Biochemist: The target is a NUDIX domain-containing protein from Paenibacillus: MTTKEVNILEVRQMTAAYLFHGSRVLLIRKEKSQLHGEPFWSGLGGHMEAEELNHPQATCFREIQEESGLTDEDITGLELKYVLLRIKEREIRQQFVYMGFTDRTDAVPSDEGELDWIEVSELMELPMSAINRFMLEHYLLSPNREGITVGTITTDLEGNPCMQWAELKDPGRF
The starting binder is an antibody Fv: VH: EVQLVESGGGLVQPGGSLRLSCAASGFTLSSYEIHWVRQAPGKGLEWVAATFVDGGSKTYADSVKGRFTISADTSKNTAYLQMNSLRAEDTAVYYCAREQPRVPFYFTYWGQGTLVTVSS VL: DIQMTQSPSSLSASVGDRVTITCRASQSVYALLAWYQQKPGKAPKLLIYSADNLLSGVPSRFSGSRSGTDFTLTISSLQPEDFATYYCQQVYSKRTFGQGTKVEIK

This is the structural model for those sequences.
């Protein structure tokens, strides 16, 4: 008699939005969680609900509104720019990253963290996840790149994190 | 129609003070970063200062820090540059500028400029 | 402040010539660099943003490129209306301009 152990990783799908106004980007500082770490900065966003899995843009707008009070009428040029993949602990994390603009600077904080407008020149010094930092650096090197970039964080032979980038060839399928 | 109109330039003695105004029309000032850029006669462009009007954040070039103060009055849709302890090297045409929505960071709208002359 | 070293300070060229202007940033500014054109007595006009993107309405003879901290503006075939002064500007922090390059008729 044989028993088969199934090693199943959960998939966590998320959205994140980086909203610009002038030379600044709206970020949220989240408190450390039971998953550990210090407070960290990220774009606006969160988990996709099960019924949202085919609708990342709608999820992105919902999360923006929940975290900042900004609505789709306040946001212009919201475009999917990155799909990021990582394994963290026992989860596959897929993040749909949107970039956009807003003229409203009076966003209303949520109970998930504090909102602040961050100078682009300060981004690389903020505590944030490595995959998001790699993505922001990639974005700043070509901010007007058309299409969607897929990023997978990997580990080199010495154990250091690195990114693998690829162009999404069929972007109209989202 | 977006317009920026500078005013308040003139002749002032070294050590004096002057306040420049940038009156905005066709857009709400509080929704944009407003910048001051100057150009000495026959010379190049020099960025001077910026304000993120609703965020309250202000930045200055090292050459003017401590002497110039940028501000805004949203009720008048007008930005200001208060210039104190003026020096001869502050002689320039002063422009205000802002970006447009899909091209952030870059100055697509400029005023006509106002001349400041610092001499005794 | 980030220094932008622009060269040459001036050049003479004929209609039809290929013109190249360079800027070097004192530190990384990523691709956050603009090129402006200014004619005497006028405010500057934006030509190129994000190092290599043409603003709508700018003729295709203008192009920009980046290699690390070195940036280049190229005019492939100079026209009479292109005699002007050109400025680079980094927009990563505090919007620093280069010294300018005056393009004159030979």
């Amino acid at each position: 008699m044989t028993t088969k152990e199934v090693n199943i990783l959960e998939v966590r799908q998320m959205t994140a939005a980086y909203l610009f106004h002038g030379s600044r980007v709206l970020l949220i500082r989240k408190e450390k969680s039971q998953l550990h770490g210090e407070p960290f900065w990220s774009g606006l966003g969160g988990h996709m609900e099960a019924e949202e899995l085919n609708h990342p843009q709608a999820t992105c707008f919902r999360e923006i509104q929940e975290e900042s009070g900004l609505t789709d009428e306040d946001i212009t040029g919201l475009e999917l720019k990155y799909v990021l993949l990582r394994i963290k602990e026992r989860e596959i994390r897929q993040q749909f990253v949107y970039m956009g603009f807003t003229d409203r600077t009076d966003a209303v904080p949520s109970d998930e963290g504090e909102l602040d407008w961050i100078e682009v020149s300060e981004l690389m010094e903020l505590p944030m996840s490595a995959i998001n930092r790699f993505m922001l650096e990639h974005y700043l090197l070509s901010p007007n790149r058309e299409g969607i970039t897929v990023g997978t964080i990997t580990t080199d032979l010495e154990g250091n994190p690195c990114m693998q980038w690829a162009e999404l060839k069929d972007p109209g399928r989202f | 129609e977006v317009q920026l109109v500078e005013s308040g330039g003139g002749l002032v003695q070294p050590g004096g003070s002057l306040r420049l105004s940038c009156a905005a029309s066709g857009f709400t000032l509080s929704s944009y970063e407003i910048h001051w850029v100057r150009q000495a006669p026959g010379k190049g462009l020099e960025w001077v200062a910026a304000t993120f009007v609703d965020g309250g954040s202000k930045t200055y070039a090292d050459s003017v820090k401590g002497r110039f103060t940028i501000s805004a009055d949203t009720s008048k849709n007008t930005a200001y540059l208060q210039m104190n302890s003026l020096r001869a090297e502050d002689t320039a045409v002063y422009y205000c500028a802002r970006e447009q929505p899909r091209v952030p960071f870059y100055f697509t709208y400029w005023g006509q400029g106002t001349l400041v002359t610092v001499s005794s | 402040d980030i220094q932008m070293t622009q060269s040459p300070s001036s050049l003479s060229a004929s209609v039809g010539d290929r013109v190249t202007i360079t800027c070097r940033a004192s530190q990384s500014v990523y691709a956050l660099l603009a090129w402006y054109q200014q004619k005497p007595g006028k405010a500057p006009k934006l030509l190129i943003y994000s190092a290599d993107n043409l603003l709508s309405g700018v003729p295709s003879r203008f192009s920009g490129s980046r290699s690390g901290t070195d940036f280049t503006l190229t005019i492939s075939s100079l026209q009479p209306e292109d005699f002007a002064t050109y400025y680079c500007q980094q927009v990563y922090s505090k919007r620093t301009f280069g010294q300018g390059t005056k393009v004159e008729i030979k």
Where do they meet?

Structural biologist: The heavy chain covers the target's Phe20 to Arg24 stretch and nearby Phe101 and Thr105. The light chain meets helical Val120, Ser121, Leu140 and Leu141, plus Pro143 and Asn144. Numbering is sequential along each chain, and residues not marked heavy or light are the target's. All structures and binding changes here are computed, not measured.

Biochemist: Each round mutates the template, the best design so far. Could heavy S31T + light Y30V + light L32Q boost binding?

Structural biologist: No, predicted binding falls. The antibody docks differently: light Val30 meets His21 and Asp103, whereas light Tyr30 lay against Glu137, Leu140 and Leu141. Light Gln32 bonds to Gly22's backbone, but heavy 31 loses its backbone hydrogen bond to His21.

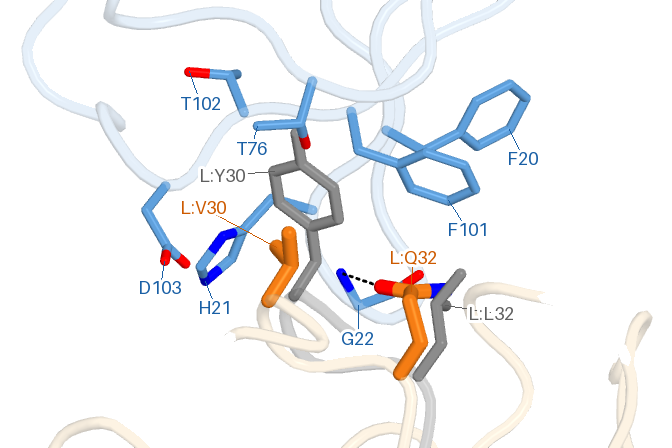
Light Y30V + L32Q near His21, Gly22 and Asp103, with the old binder laid onto the new pose (old side chains gray, new orange, target blue). Each close-up shows one of several predicted models, with close polar atoms joined by dashes; some don't hold up in repeat predictions, and the text doesn't count them.

Biochemist: Would you expect heavy D54L + light Y30S + light L32E + light Y92T to destabilise the complex?

Structural biologist: Yes, greatly; the prediction finds no reliable docking. Heavy Leu54 cannot keep aspartate's hydrogen bond to Thr105, and two tyrosines covering hydrophobic helix residues disappear. Any of these could matter.

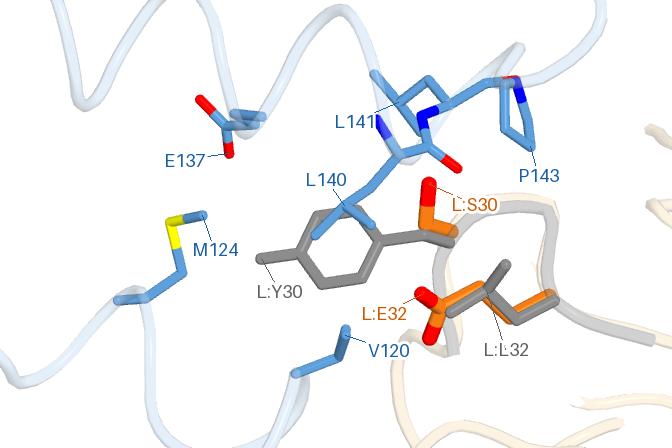
Light Y30S + L32E on the template's pose, near Leu140 and Leu141.

Biochemist: Does the heavy D54N variant hold on as well?

Structural biologist: Better, by prediction, so it becomes the template. The neutral amide in CDR-H2 keeps the Thr105 hydrogen bond and adds packing there, while heavy Tyr32 gains contacts with His21 and Asp103. Shedding a negative charge near Asp103 and Asp106 may help.

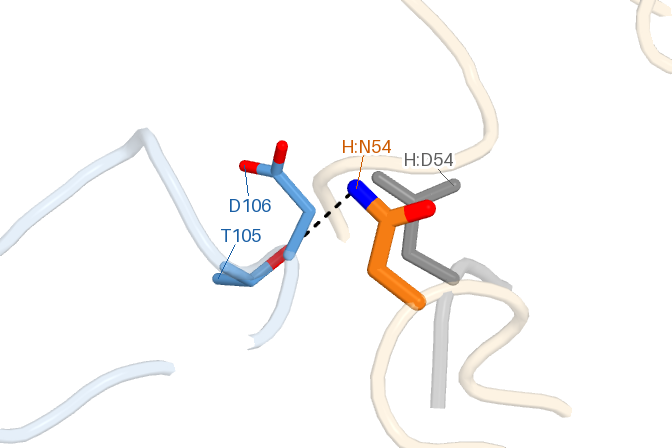
Heavy D54N beside Thr105 and Asp106.

Biochemist: Tell me whether heavy E33L + heavy G55I + heavy F105S + light Y49N gains or loses affinity.

Structural biologist: Predicted affinity drops sharply, with no dependable pose. Leucine cannot reproduce heavy Glu33's bonds to Ser23 and Arg24, and serine lacks the heavy Phe105 ring that rested against Phe20 and Val120. The other two positions made little contact.

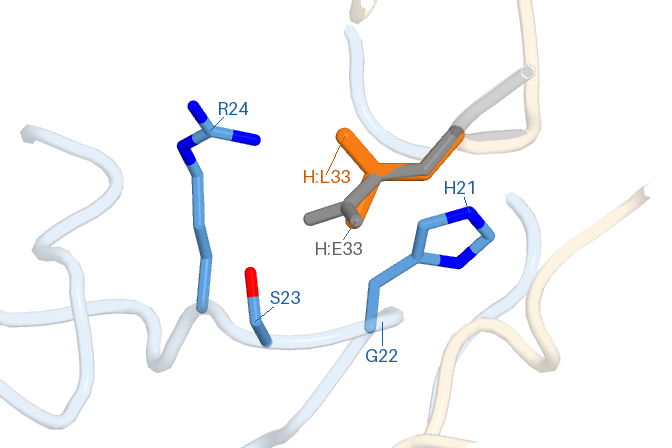
Heavy E33L on the template's pose, near Ser23 and Arg24.

Biochemist: Is light Y92F a stronger binder than the template, or a weaker one?

Structural biologist: Weaker, in the model. Either CDR-L3 ring sits against Val120 and Ser121, so the contacts don't explain why the hydroxyl matters.

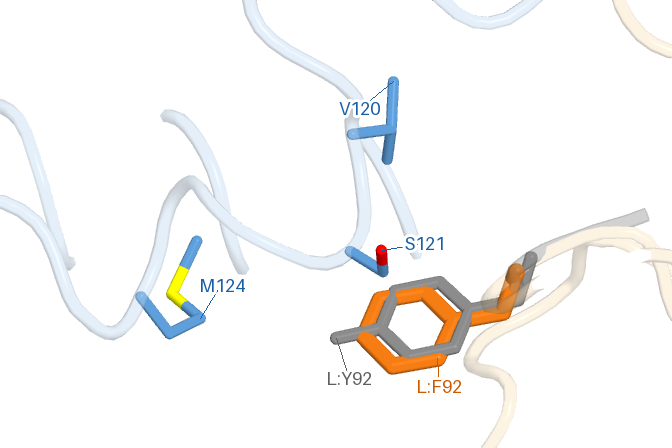
Light Y92F beside Val120 and Ser121.

Biochemist: Could heavy G55L + S57A + R102Y boost binding?

Structural biologist: Yes, predicted binding improves, and all three carry forward. Heavy Leu55 reaches Arg24 and Trp117, and heavy Tyr102 lies against Thr76 and Phe101, where their predecessors made scant contact. That added burial plausibly outweighs lost hydrogen bonds from heavy 57 to Arg24 and heavy Glu33 to Ser23.

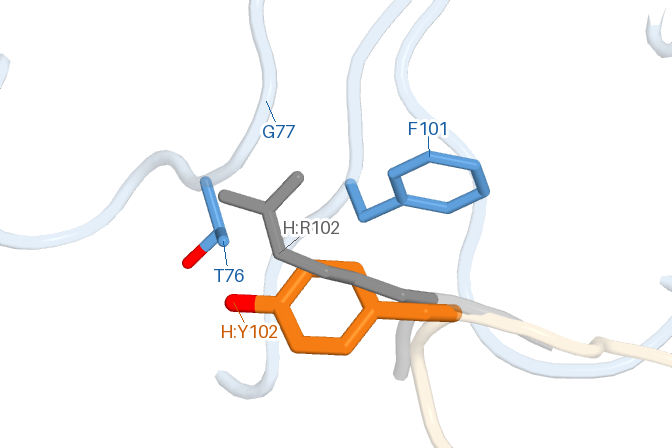
Heavy R102Y beside Thr76 and Phe101.

Biochemist: Would you expect heavy S31T + Y32S + E99R + Y102N to destabilise the complex?

Structural biologist: Yes, severely; no convincing complex is predicted. Heavy Tyr32 had engaged His21 and Asp103, and heavy Tyr102 covered Phe101. Small polar replacements probably leave gaps, while heavy Arg99 brings bulk and reversed charge beside Gly22.

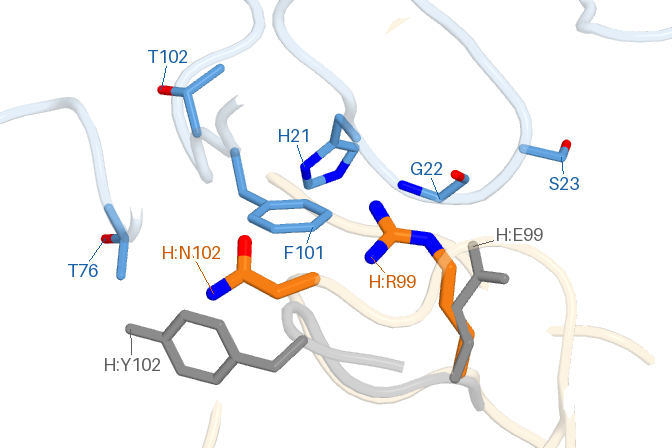
Heavy Y102N + E99R on the template's pose, near Gly22 and Phe101.

Biochemist: Does heavy A57S hold on as well as the template?

Structural biologist: About as well, computationally, so alanine stays. Serine restores the Arg24 hydrogen bond, which apparently adds little, perhaps because water serves equally well.

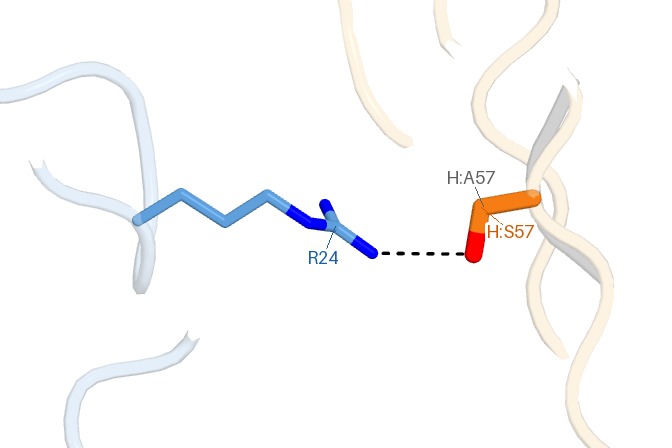
Heavy A57S beside Arg24.

Biochemist: Does heavy S31N gain or lose affinity?

Structural biologist: Neither, by prediction. This CDR-H1 position bonds to His21 through its backbone, which asparagine also provides. Heavy Tyr102 slips off Phe101 without evident cost.

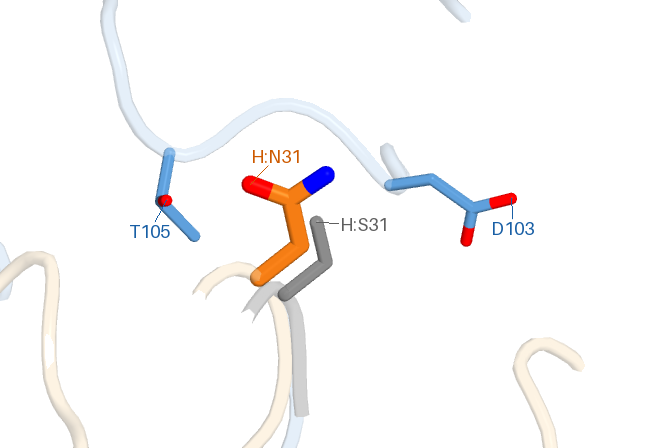
Heavy S31N near Asp103 and Thr105.

Biochemist: Which describes light Y92N, stronger or weaker?

Structural biologist: Much weaker, as modelled. Asparagine leaves Val120 and only grazes Ser121, and the pose shifts. That helix seems to need a larger, less polar partner.

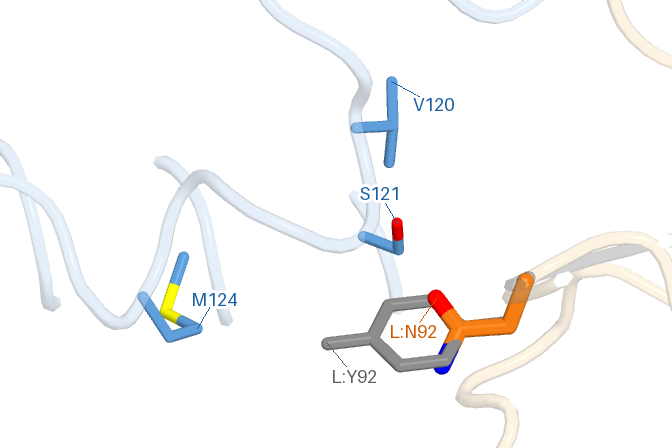
Light Y92N near Val120 and Ser121.

Biochemist: Could heavy F105Y + light A31Y + light Y49R + light S50V boost binding?

Structural biologist: No, predicted binding falls steeply, without a trustworthy pose. Light Ala31 sat backbone to backbone with Leu140, where tyrosine may not fit. Light Val50 lacks serine's hydroxyl for Asn144, and heavy Tyr105 adds one near Val120. Their effects can't be separated.

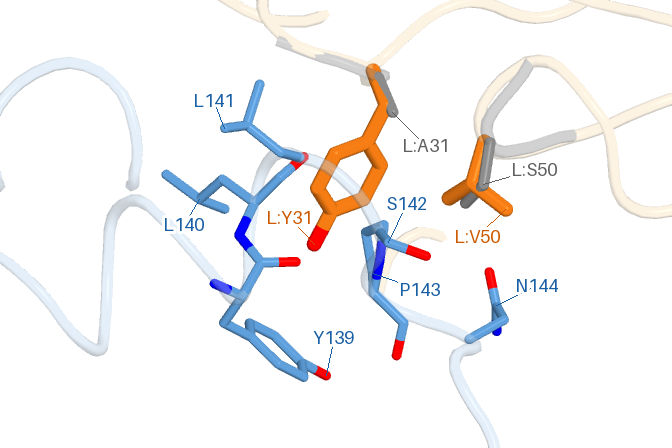
Light A31Y + S50V on the template's pose, near Leu140 and Asn144.

Biochemist: Would you expect heavy S31L + heavy F52N + light Y92W to destabilise the complex?

Structural biologist: Yes, badly; the model cannot place the antibody with confidence. Heavy Phe52's ring against His21, Arg24 and Thr105 gives way to a polar amide, and light Trp92 may crowd Val120. No single cause stands out.

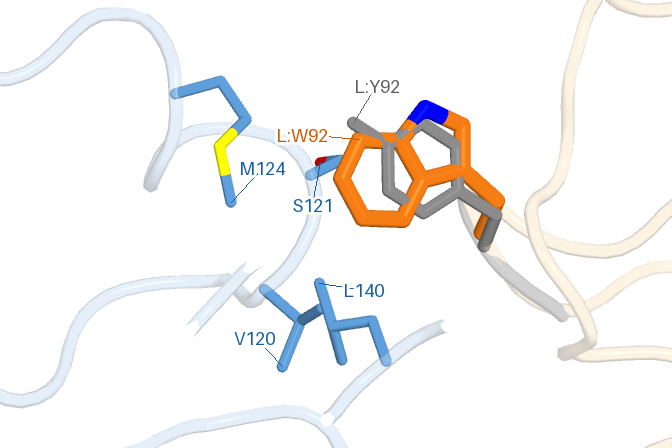
Light Y92W on the template's pose, near Val120 and Ser121.

Biochemist: Does heavy F52V + heavy P101I + heavy Y102E + light Y92F hold on as well?

Structural biologist: Better, by prediction, making it the template. In CDR-H3, heavy Ile101 packs against Phe101, Thr102 and Asp103, where proline made little contact. Heavy Glu102 keeps tyrosine's packing and adds a Thr76 hydrogen bond. Heavy Val52 gives up most of its contact, but heavy Glu33 regains Ser23. Light Phe92 keeps its contacts and was unfavorable alone, so the heavy mutations probably supply the gain.

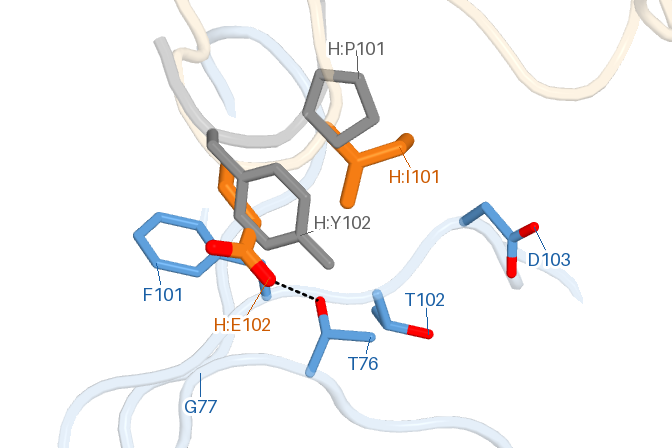
Heavy Y102E + P101I beside Thr76, Phe101 and Asp103.

Biochemist: Tell me whether heavy P104I + light Y30R + light L32S + light S50R gains or loses affinity.

Structural biologist: It is predicted to lose heavily, with no settled pose. Heavy Pro104 had nestled against Gly22 and Phe101, perhaps also shaping its loop. The light arginines put charge beside Leu140, Leu141 and Pro143, an unlikely match.

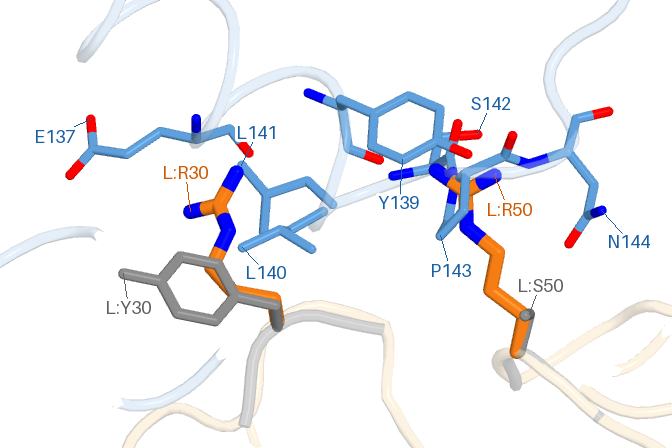
Light Y30R + S50R on the template's pose, near Leu141 and Pro143.

Biochemist: Is heavy E33N + heavy E102D + heavy P104T + light Y30H stronger or weaker?

Structural biologist: Far weaker in the prediction, which yields no credible docking. Shorter side chains at heavy 33 and 102 may not reach Ser23 and Thr76, while threonine and histidine make two hydrophobic contacts more polar.

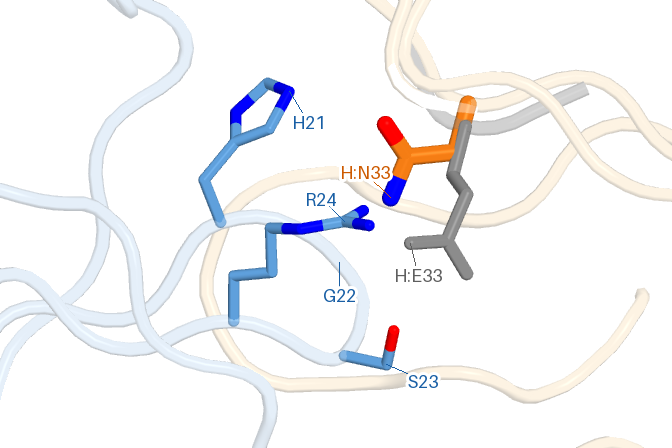
Heavy E33N on the template's pose, near Gly22 and Ser23.

Biochemist: Could heavy E33Y boost binding?

Structural biologist: No, predicted binding is much reduced. Tyrosine removes a like-charge pairing with Glu119 and hydrogen-bonds to both it and Arg24. But the Ser23 bonds vanish, and heavy Ile101 and Glu102 lose their packing against Phe101, suggesting the ring disturbs the wider fit.

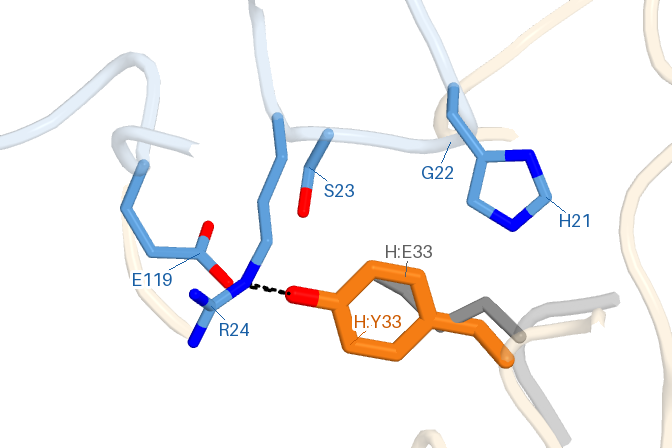
Heavy E33Y near Ser23, Arg24 and Glu119.

Biochemist: Would you expect heavy S31N to destabilise this template's complex?

Structural biologist: No, computed stability is about level, so serine stays. The backbone bond to His21 again survives, though heavy Glu102 packs less against Thr76.

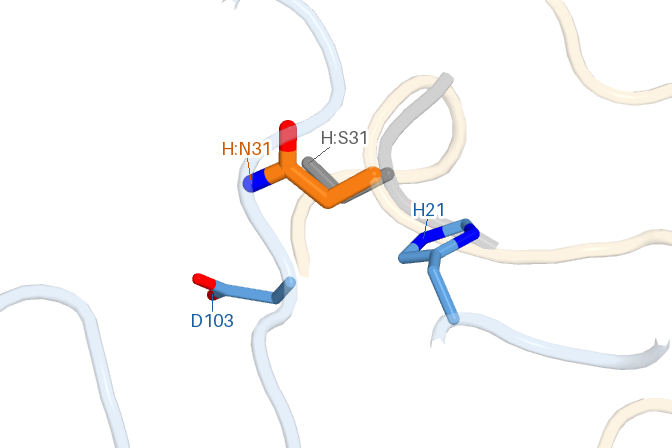
Heavy S31N near His21 and Asp103.

Biochemist: Which design comes out best?

Structural biologist: The one carrying heavy F52V + D54N + G55L + S57A + P101I + R102E and light Y92F. It has a confidently modelled interface and is predicted to bind far better than the start: VH: EVQLVESGGGLVQPGGSLRLSCAASGFTLSSYEIHWVRQAPGKGLEWVAATVVNLGAKTYADSVKGRFTISADTSKNTAYLQMNSLRAEDTAVYYCAREQIEVPFYFTYWGQGTLVTVSS VL: DIQMTQSPSSLSASVGDRVTITCRASQSVYALLAWYQQKPGKAPKLLIYSADNLLSGVPSRFSGSRSGTDFTLTISSLQPEDFATYYCQQVFSKRTFGQGTKVEIK

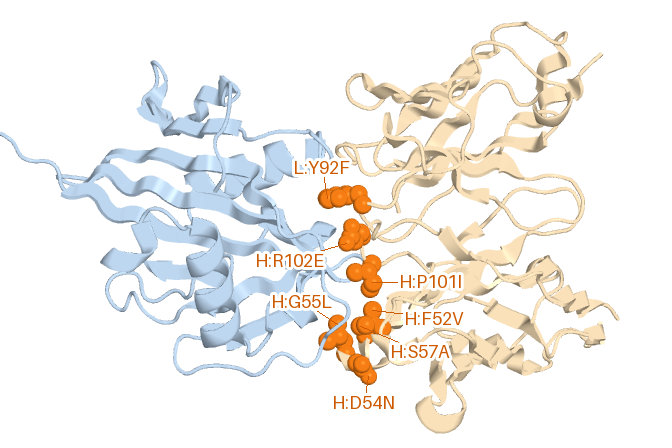
The final complex, target pale blue and binder pale orange, with changed side chains as orange spheres.

Biochemist: So what does this target want?

Structural biologist: The predictions favor hydrophobic cover: heavy Ile101 and Pro104 on Phe101, heavy Phe105 on Phe20 and Val120, heavy Leu55 on Trp117, light Tyr30 on Leu140 and Leu141, and tyrosine or phenylalanine at light 92 on Val120. They favor hydrogen bonds from heavy Glu33 to Ser23, neutral heavy Asn54 to Thr105, heavy Glu102 to Thr76, and light Ser50 and Asn53 to Asn144, with small light Ala31 against Leu140's backbone. Heavy 31 accepts serine or asparagine, and heavy 57 serine or alanine.

The clearest things to avoid are tyrosine at heavy 33 and asparagine at light 92. Changing several close contacts together usually costs the modelled pose, so those warnings apply to combinations, with individual mutations left unresolved.